Engineer: How does a small helical binder cover an oily surface while also satisfying the polar and charged groups around it? The target is the putative HTH-type transcriptional regulator aq_268 from Aquifex aeolicus.

Target sequence: MIFSDTVRYALIALAYLALNRDRLVKVEEIAKVHKIPRPFLAKVMHELSKRGVVYSVKGPRGGFSLAKEPDKITIWDIIELFGDAYKYEMCLLMPHKCSEFADNPCIVHHKWEELKSQIQDFFKGTTIKDLINIEEKHLFPVSR

Starting minibinder: SEEDKLVKELKKLVKELEKKDIKSFFDKIEAVELLIEIAQKFWKLAKIIDKNSKNKDEFIEVFNFIIEALDKLQ

Analyst: The binder's second and third helices cover hydrophobic target residues such as Leu92, Trp112 and Phe122, while its polar groups meet the target's Lys111, Gln118 and Arg144. All structures and outcomes here are computed predictions, not laboratory measurements. Each trial makes replacements in the template, meaning the best binder so far.

Engineer: What happens with Phe25 to Glu and Trp43 to Leu, both in the second helix?

Analyst: The pair is predicted to diminish binding greatly. In the template, Phe25 rests on the target's Gln118, Ile119 and Phe122, and Trp43 covers its Met94 and Pro95. The variant has no reliable placement. A charge beside oily residues or the smaller side chain at 43 could be responsible.

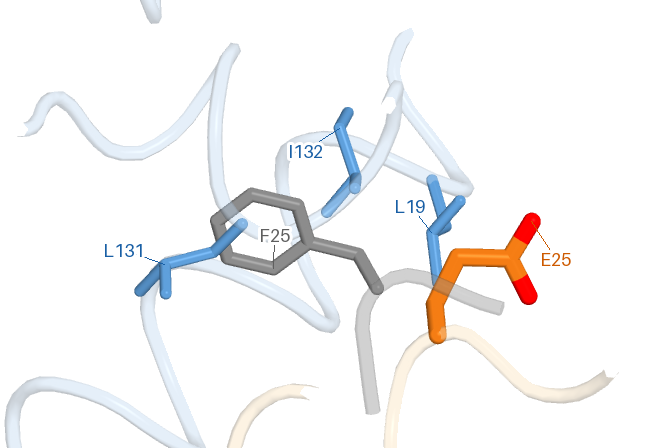
Phe25 to Glu near target Leu19, Leu131 and Ile132, with the old binder overlaid on the new pose, old side chain gray, new orange and target residues blue. These views use one predicted model apiece and draw its polar contacts as dashes; the text goes by what most predictions agree on, which may be fewer bonds.

Engineer: And Phe25 to Gln with Phe26 to Trp?

Analyst: Predicted binding is about unchanged, so the template stays. Trp26 keeps the contacts with target Phe122 and Ile134 and reaches Ile75, Phe123, Leu131, His138 and Leu139 as well. Gln25 retains only target Phe122, so gains and losses may cancel.

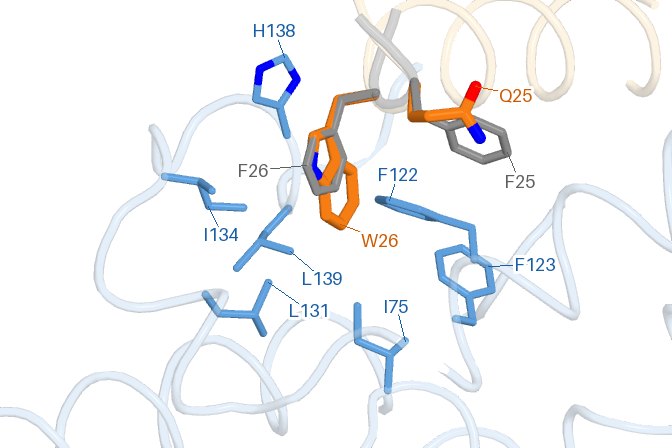
Phe26 to Trp and Phe25 to Gln among target Ile75, Phe122, Phe123 and Ile134.

Engineer: What about Ala39 to Val with Trp43 to Phe?

Analyst: These are predicted to diminish binding sharply. Ala39 originally sits against target Leu92, near where binder Trp43 meets target Met94 and Pro95. No dependable pose emerges afterward. Valine may crowd the site, or the smaller ring may cover it poorly.

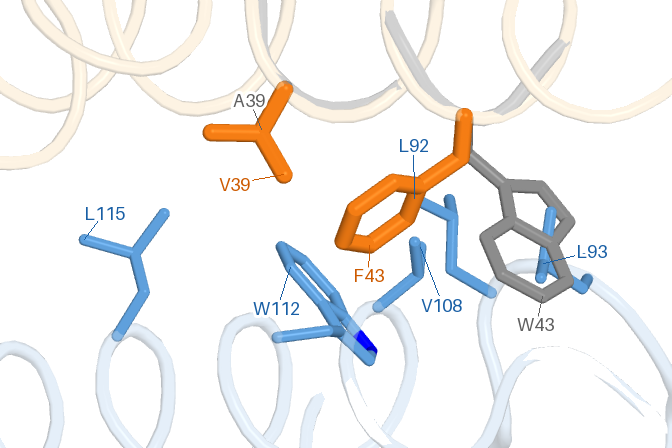
Trp43 to Phe and Ala39 to Val, overlaid near target Leu92, Leu93 and Trp112.

Engineer: How do Lys28 to Ser and Ile67 to Glu fare?

Analyst: Modelled binding is greatly diminished. Lys28 donates a hydrogen bond to target Gln118, and Ile67, in the third helix, grazes target Val108 and Lys111. The new contacts are uncertain, but serine may fall short of its partner, and glutamate may be costly to shield from water.

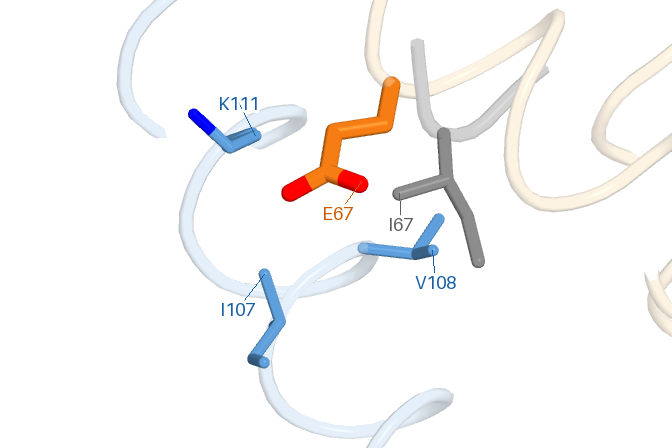
Ile67 to Glu beside target Ile107, Val108 and Lys111.

Engineer: Suppose the trial is Glu16 to Trp, Lys20 to Gln and Leu34 to Trp?

Analyst: That is predicted to diminish binding severely. In the template, Glu16 forms a salt bridge with target Arg144, Leu34 leans on the same arginine, and loop residue Lys20 has no lasting partner. Tryptophan cannot supply that salt bridge, though without a trustworthy pose the cause stays open.

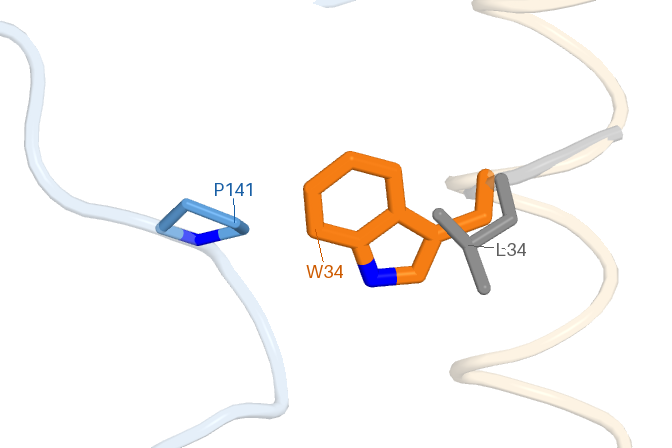
Leu34 to Trp, overlaid near target Pro141.

Engineer: What of Lys20 to Ile, Phe26 to Trp and Ile36 to Met?

Analyst: Together they are predicted to boost binding, and all three enter the template. Trp26 extends beyond target Phe122 and Ile134 to Ile75, Phe123 and Leu131. Met36 keeps target Trp112 and adds Ile2, which binder Val32 releases. Position 20 still makes no steady contact. A broader ring and a flexible nonpolar chain plausibly fill the surface better, but neither earns sole credit.

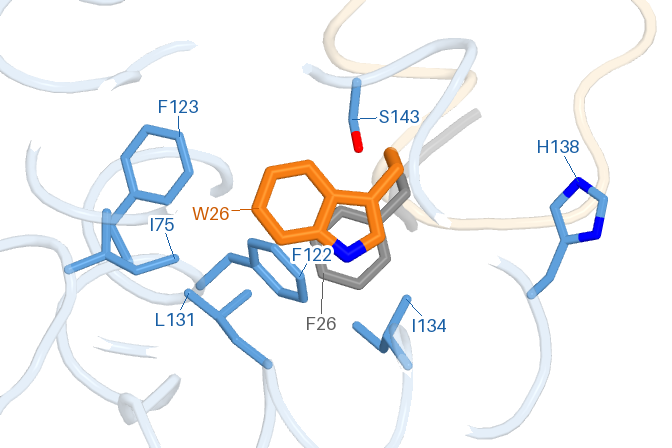
Phe26 to Trp among target Ile75, Phe122, Phe123, Leu131 and Ile134.

Engineer: And Glu18 to Lys, Asp21 to Lys, Leu34 to Ile and Gln74 to Asn?

Analyst: A slight boost in binding is predicted, and this becomes the template. At the binder's tip, Gln74 hydrogen-bonds to the target's Lys111 backbone and Gln118. The shorter Asn74 keeps both partners, adds a bond to the target's Leu115 backbone and rests on its Glu114, which may help. Ile34 only skims target Arg144, the new lysines lack steady partners, and binder Glu33 loses a salt bridge to target Arg8.

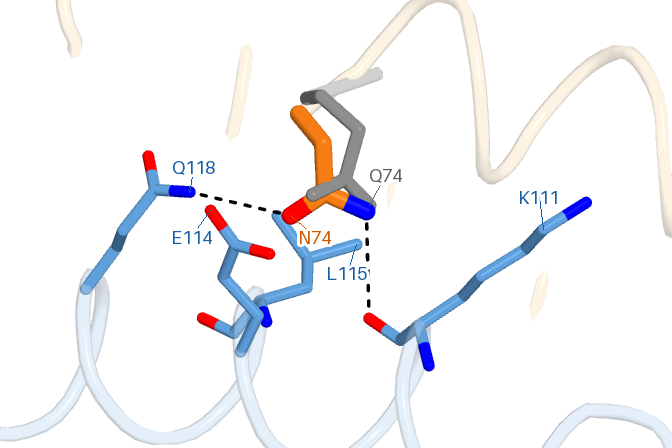
Gln74 to Asn beside target Lys111, Glu114, Leu115 and Gln118.

Engineer: What follows from Phe25 to Lys, Ala39 to Gly and Asn74 to Gln?

Analyst: They are predicted to diminish binding. Lys25 keeps target Phe122 but loses Gln118 and Ile119, Gly39 hardly reaches target Leu92, and Gln74 gives up the bond to the target's Leu115 backbone. Any of these losses could contribute.

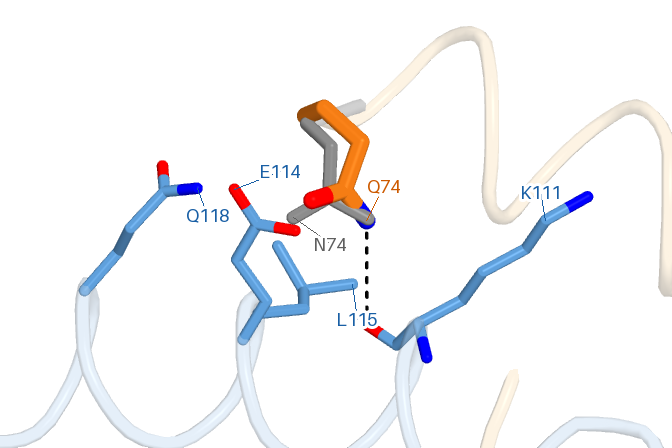
Asn74 to Gln beside target Lys111, Glu114, Leu115 and Gln118.

Engineer: How about Phe25 to Tyr, Trp26 to Phe and Asn74 to Arg?

Analyst: Computed binding stays about level, and the template is retained. The binder sits differently, however. Tyr25 and Phe26 leave the target's Phe122 patch for its Ile12 and His34, with tyrosine hydrogen-bonding to that histidine, while Arg74 lands on target Phe122. This says little about their fit at the original site.

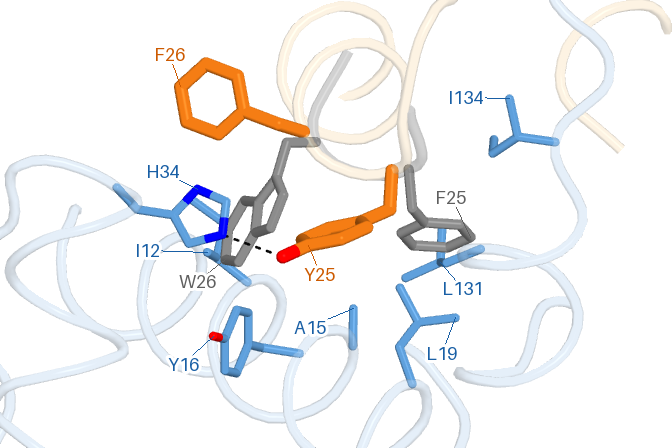
Phe25 to Tyr and Trp26 to Phe, overlaid near target Ile12, Tyr16, Leu19 and His34.

Engineer: What do Phe42 to Tyr and Lys47 to Arg do?

Analyst: They are predicted to boost binding slightly, and both join the template. Either ring at 42 just brushes target Leu93, and position 47, also in the second helix, has no steady partner before or after. The contacts do not explain the gain.

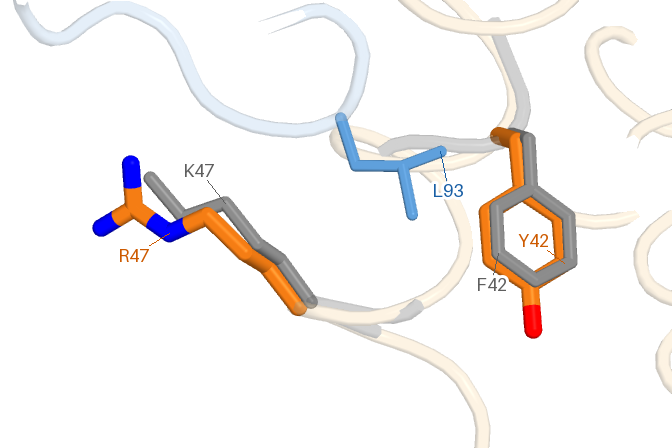
Phe42 to Tyr and Lys47 to Arg, shown with target Leu93.

Engineer: And Ile29 to Val with Ala39 to Gly?

Analyst: Expected binding is much the same, so neither is kept. Val29 holds target Phe122 and Phe123 but loses Ile2, and Gly39 loosens its contact with target Leu92. Binder Leu35 now meets that leucine, perhaps compensating.

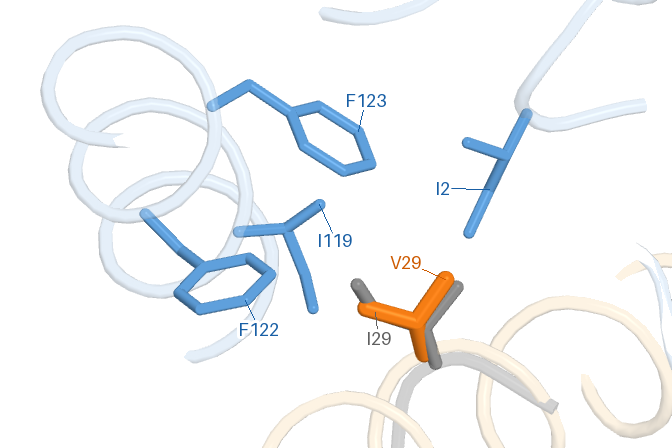
Ile29 to Val near target Ile2, Ile119, Phe122 and Phe123.

Engineer: What about Lys12 to Asp, Lys28 to His, Val32 to Ile and Trp43 to Val?

Analyst: This set is predicted to diminish binding greatly. The binder shifts: His28 leaves target Gln118 to bond with the backbone of Lys137 and Phe140, and Ile32 loses target Trp112 and Leu115. Val43 abandons target Met94 and Pro95, while Asp12 loses a faint touch on target Arg144. The original side chains may help hold the helix in register.

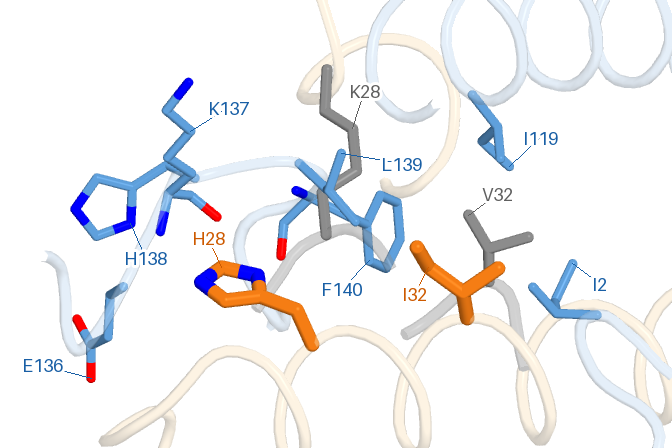
Val32 to Ile and Lys28 to His near target Ile2, Ile119, Lys137 and Phe140.

Engineer: Consider Lys12 to Glu, Met36 to Tyr, Phe63 to Trp and Asn74 to Tyr.

Analyst: Binding is predicted to diminish. Tyr36 trades target Ile2 for Leu92, and Trp63 trades target Ile107 for Met94 and Val108. Glu12 has no steady partner. Tyr74 lies against the target helix without asparagine's hydrogen bonds, so the added bulk may not repay the lost polar fit.

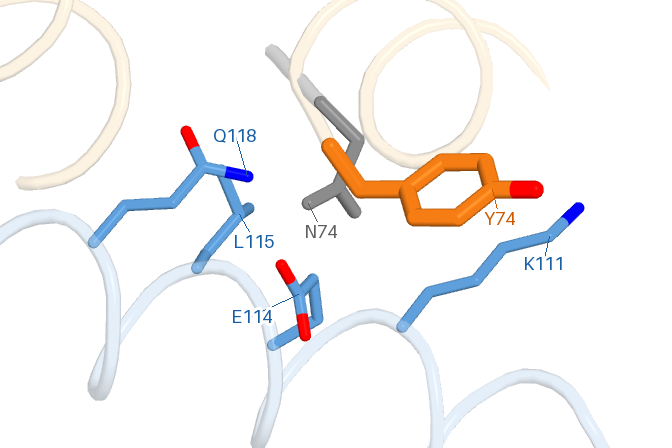
Asn74 to Tyr beside target Lys111, Glu114, Leu115 and Gln118.

Engineer: What comes of Phe25 to Gln with Ala39 to Gly?

Analyst: Predicted binding hardly moves, and the template stands. Gln25 keeps only target Phe122, and Gly39 merely grazes target Leu92 and Leu93. Binder Lys28 and Ile29 now reach target Ile119, possibly covering for the missing ring.

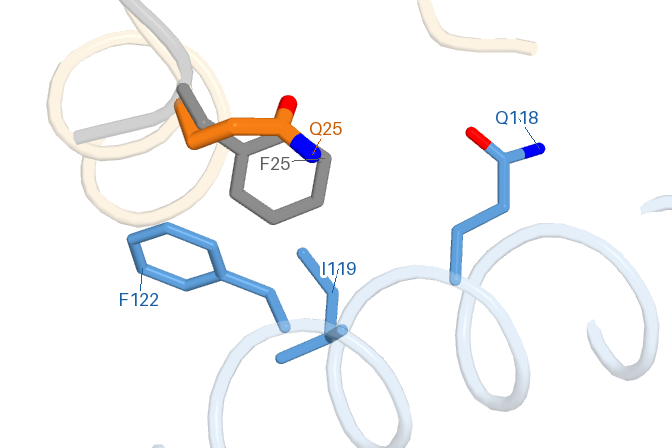
Phe25 to Gln near target Gln118, Ile119 and Phe122.

Engineer: And Phe25 to Gln, Ile29 to Val and Ala39 to Gly together?

Analyst: Modelled binding again matches the template, which stays. Gln25 and Gly39 shed the same contacts, while Val29 retains target Ile2, Phe122 and Phe123 and adds Ile119. Valine is the only difference from the previous trial, suggesting that either branched side chain suits position 29.

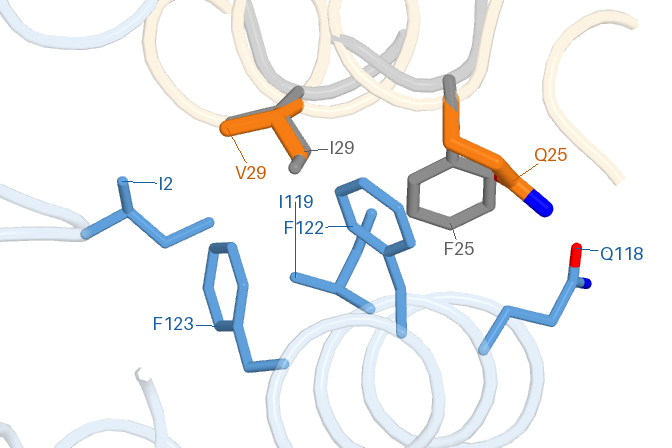
Ile29 to Val and Phe25 to Gln near target Ile2, Ile119, Phe122 and Phe123.

Engineer: How do Glu61 to Lys and Phe63 to Leu, in the third helix, compare?

Analyst: They leave predicted binding essentially unchanged and are not carried forward. Position 61 has no stable contact either way. Leu63 meets target Ile107 as phenylalanine does, so that contact apparently needs no aromatic ring.

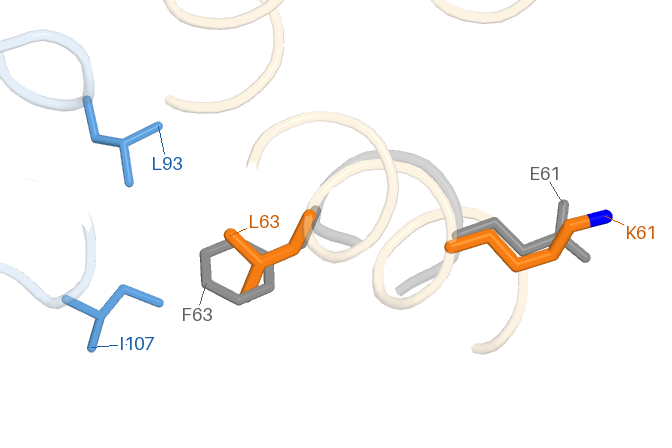
Phe63 to Leu and Glu61 to Lys, shown with target Leu93 and Ile107.

Engineer: What about Trp26 to Phe with Asn74 to Gln?

Analyst: The two are predicted to diminish binding. The smaller ring loses target Ile75, Phe123, Leu131 and Leu139, and the longer amide loses the bond to the target's Leu115 backbone and the contact with its Glu114. Both plausibly matter, though their shares cannot be separated.

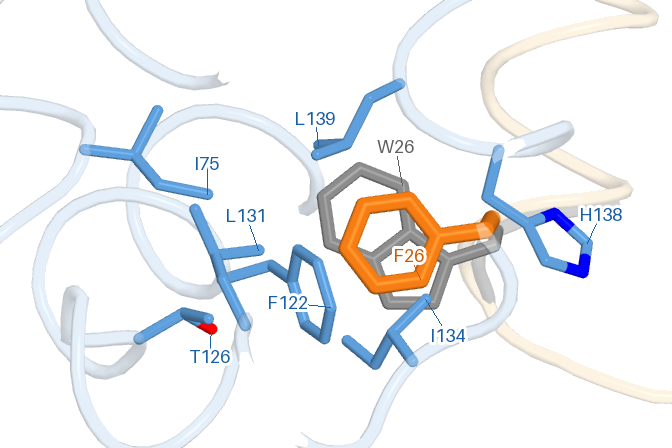
Trp26 to Phe among target Ile75, Phe122, Leu131, Ile134 and His138.

Engineer: And Lys28 to Ser, Met36 to Ala and Asp71 to Glu?

Analyst: Computed binding is heavily diminished. In the template, Lys28 bonds to target Gln118, Met36 covers target Met1, Ile2 and Trp112, and Asp71 forms a salt bridge with target Lys111. The variant finds no convincing pose. Serine and alanine may lack the reach, while glutamate could misplace the charge.

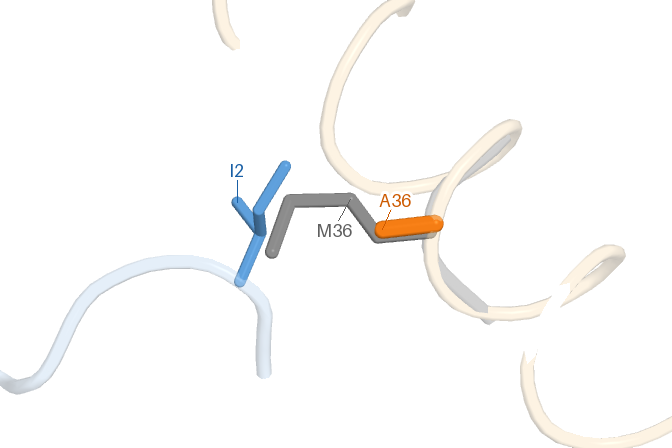
Met36 to Ala, overlaid near target Ile2.

Engineer: Which design is best overall?

Analyst: It is the template carrying Lys18, Ile20, Lys21, Trp26, Ile34, Met36, Tyr42, Arg47 and Asn74. Together these replacements are predicted to boost binding greatly over the start, with a confidently modelled interface.

Final sequence: SEEDKLVKELKKLVKELKKIKIKSFWDKIEAVEILMEIAQKYWKLARIIDKNSKNKDEFIEVFNFIIEALDKLN

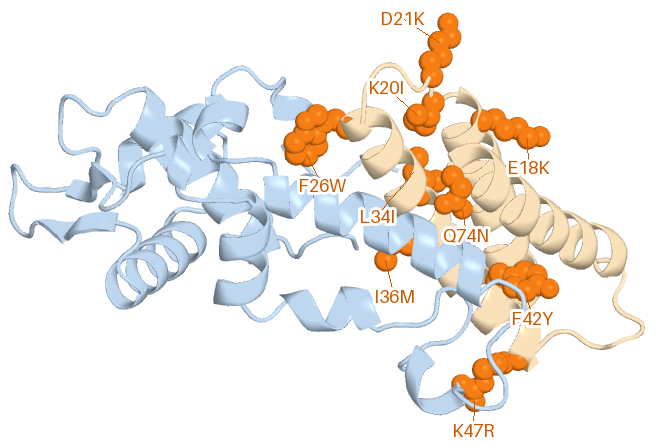
The final complex, with the target pale blue, the binder pale orange and side chains that differ from the start as orange spheres.

Engineer: So what does this target want from a binder?

Analyst: The predictions favor a long nonpolar face with well-placed polar groups at its edge. On the second helix, that means a broad Trp26 ring among target Phe122, Phe123 and Leu131, branched residues at 29 and 32, flexible Met36 against target Ile2 and Trp112, and Trp43 over target Met94 and Pro95. The third helix adds a nonpolar residue at 63 and Leu70, which is never varied. At the edge, they favor Lys28 for target Gln118, Asp71 for target Lys111, and a short amide at 74 for the target's backbone.

There appears to be room for Gln25, Val29, Gly39 or Leu63 in the binder. The predictions disfavor designs that put a charge at 25, shrink Trp43, replace Lys28, or put alanine or tyrosine at 36. Because the replacements come in groups, each of these preferences remains an inference.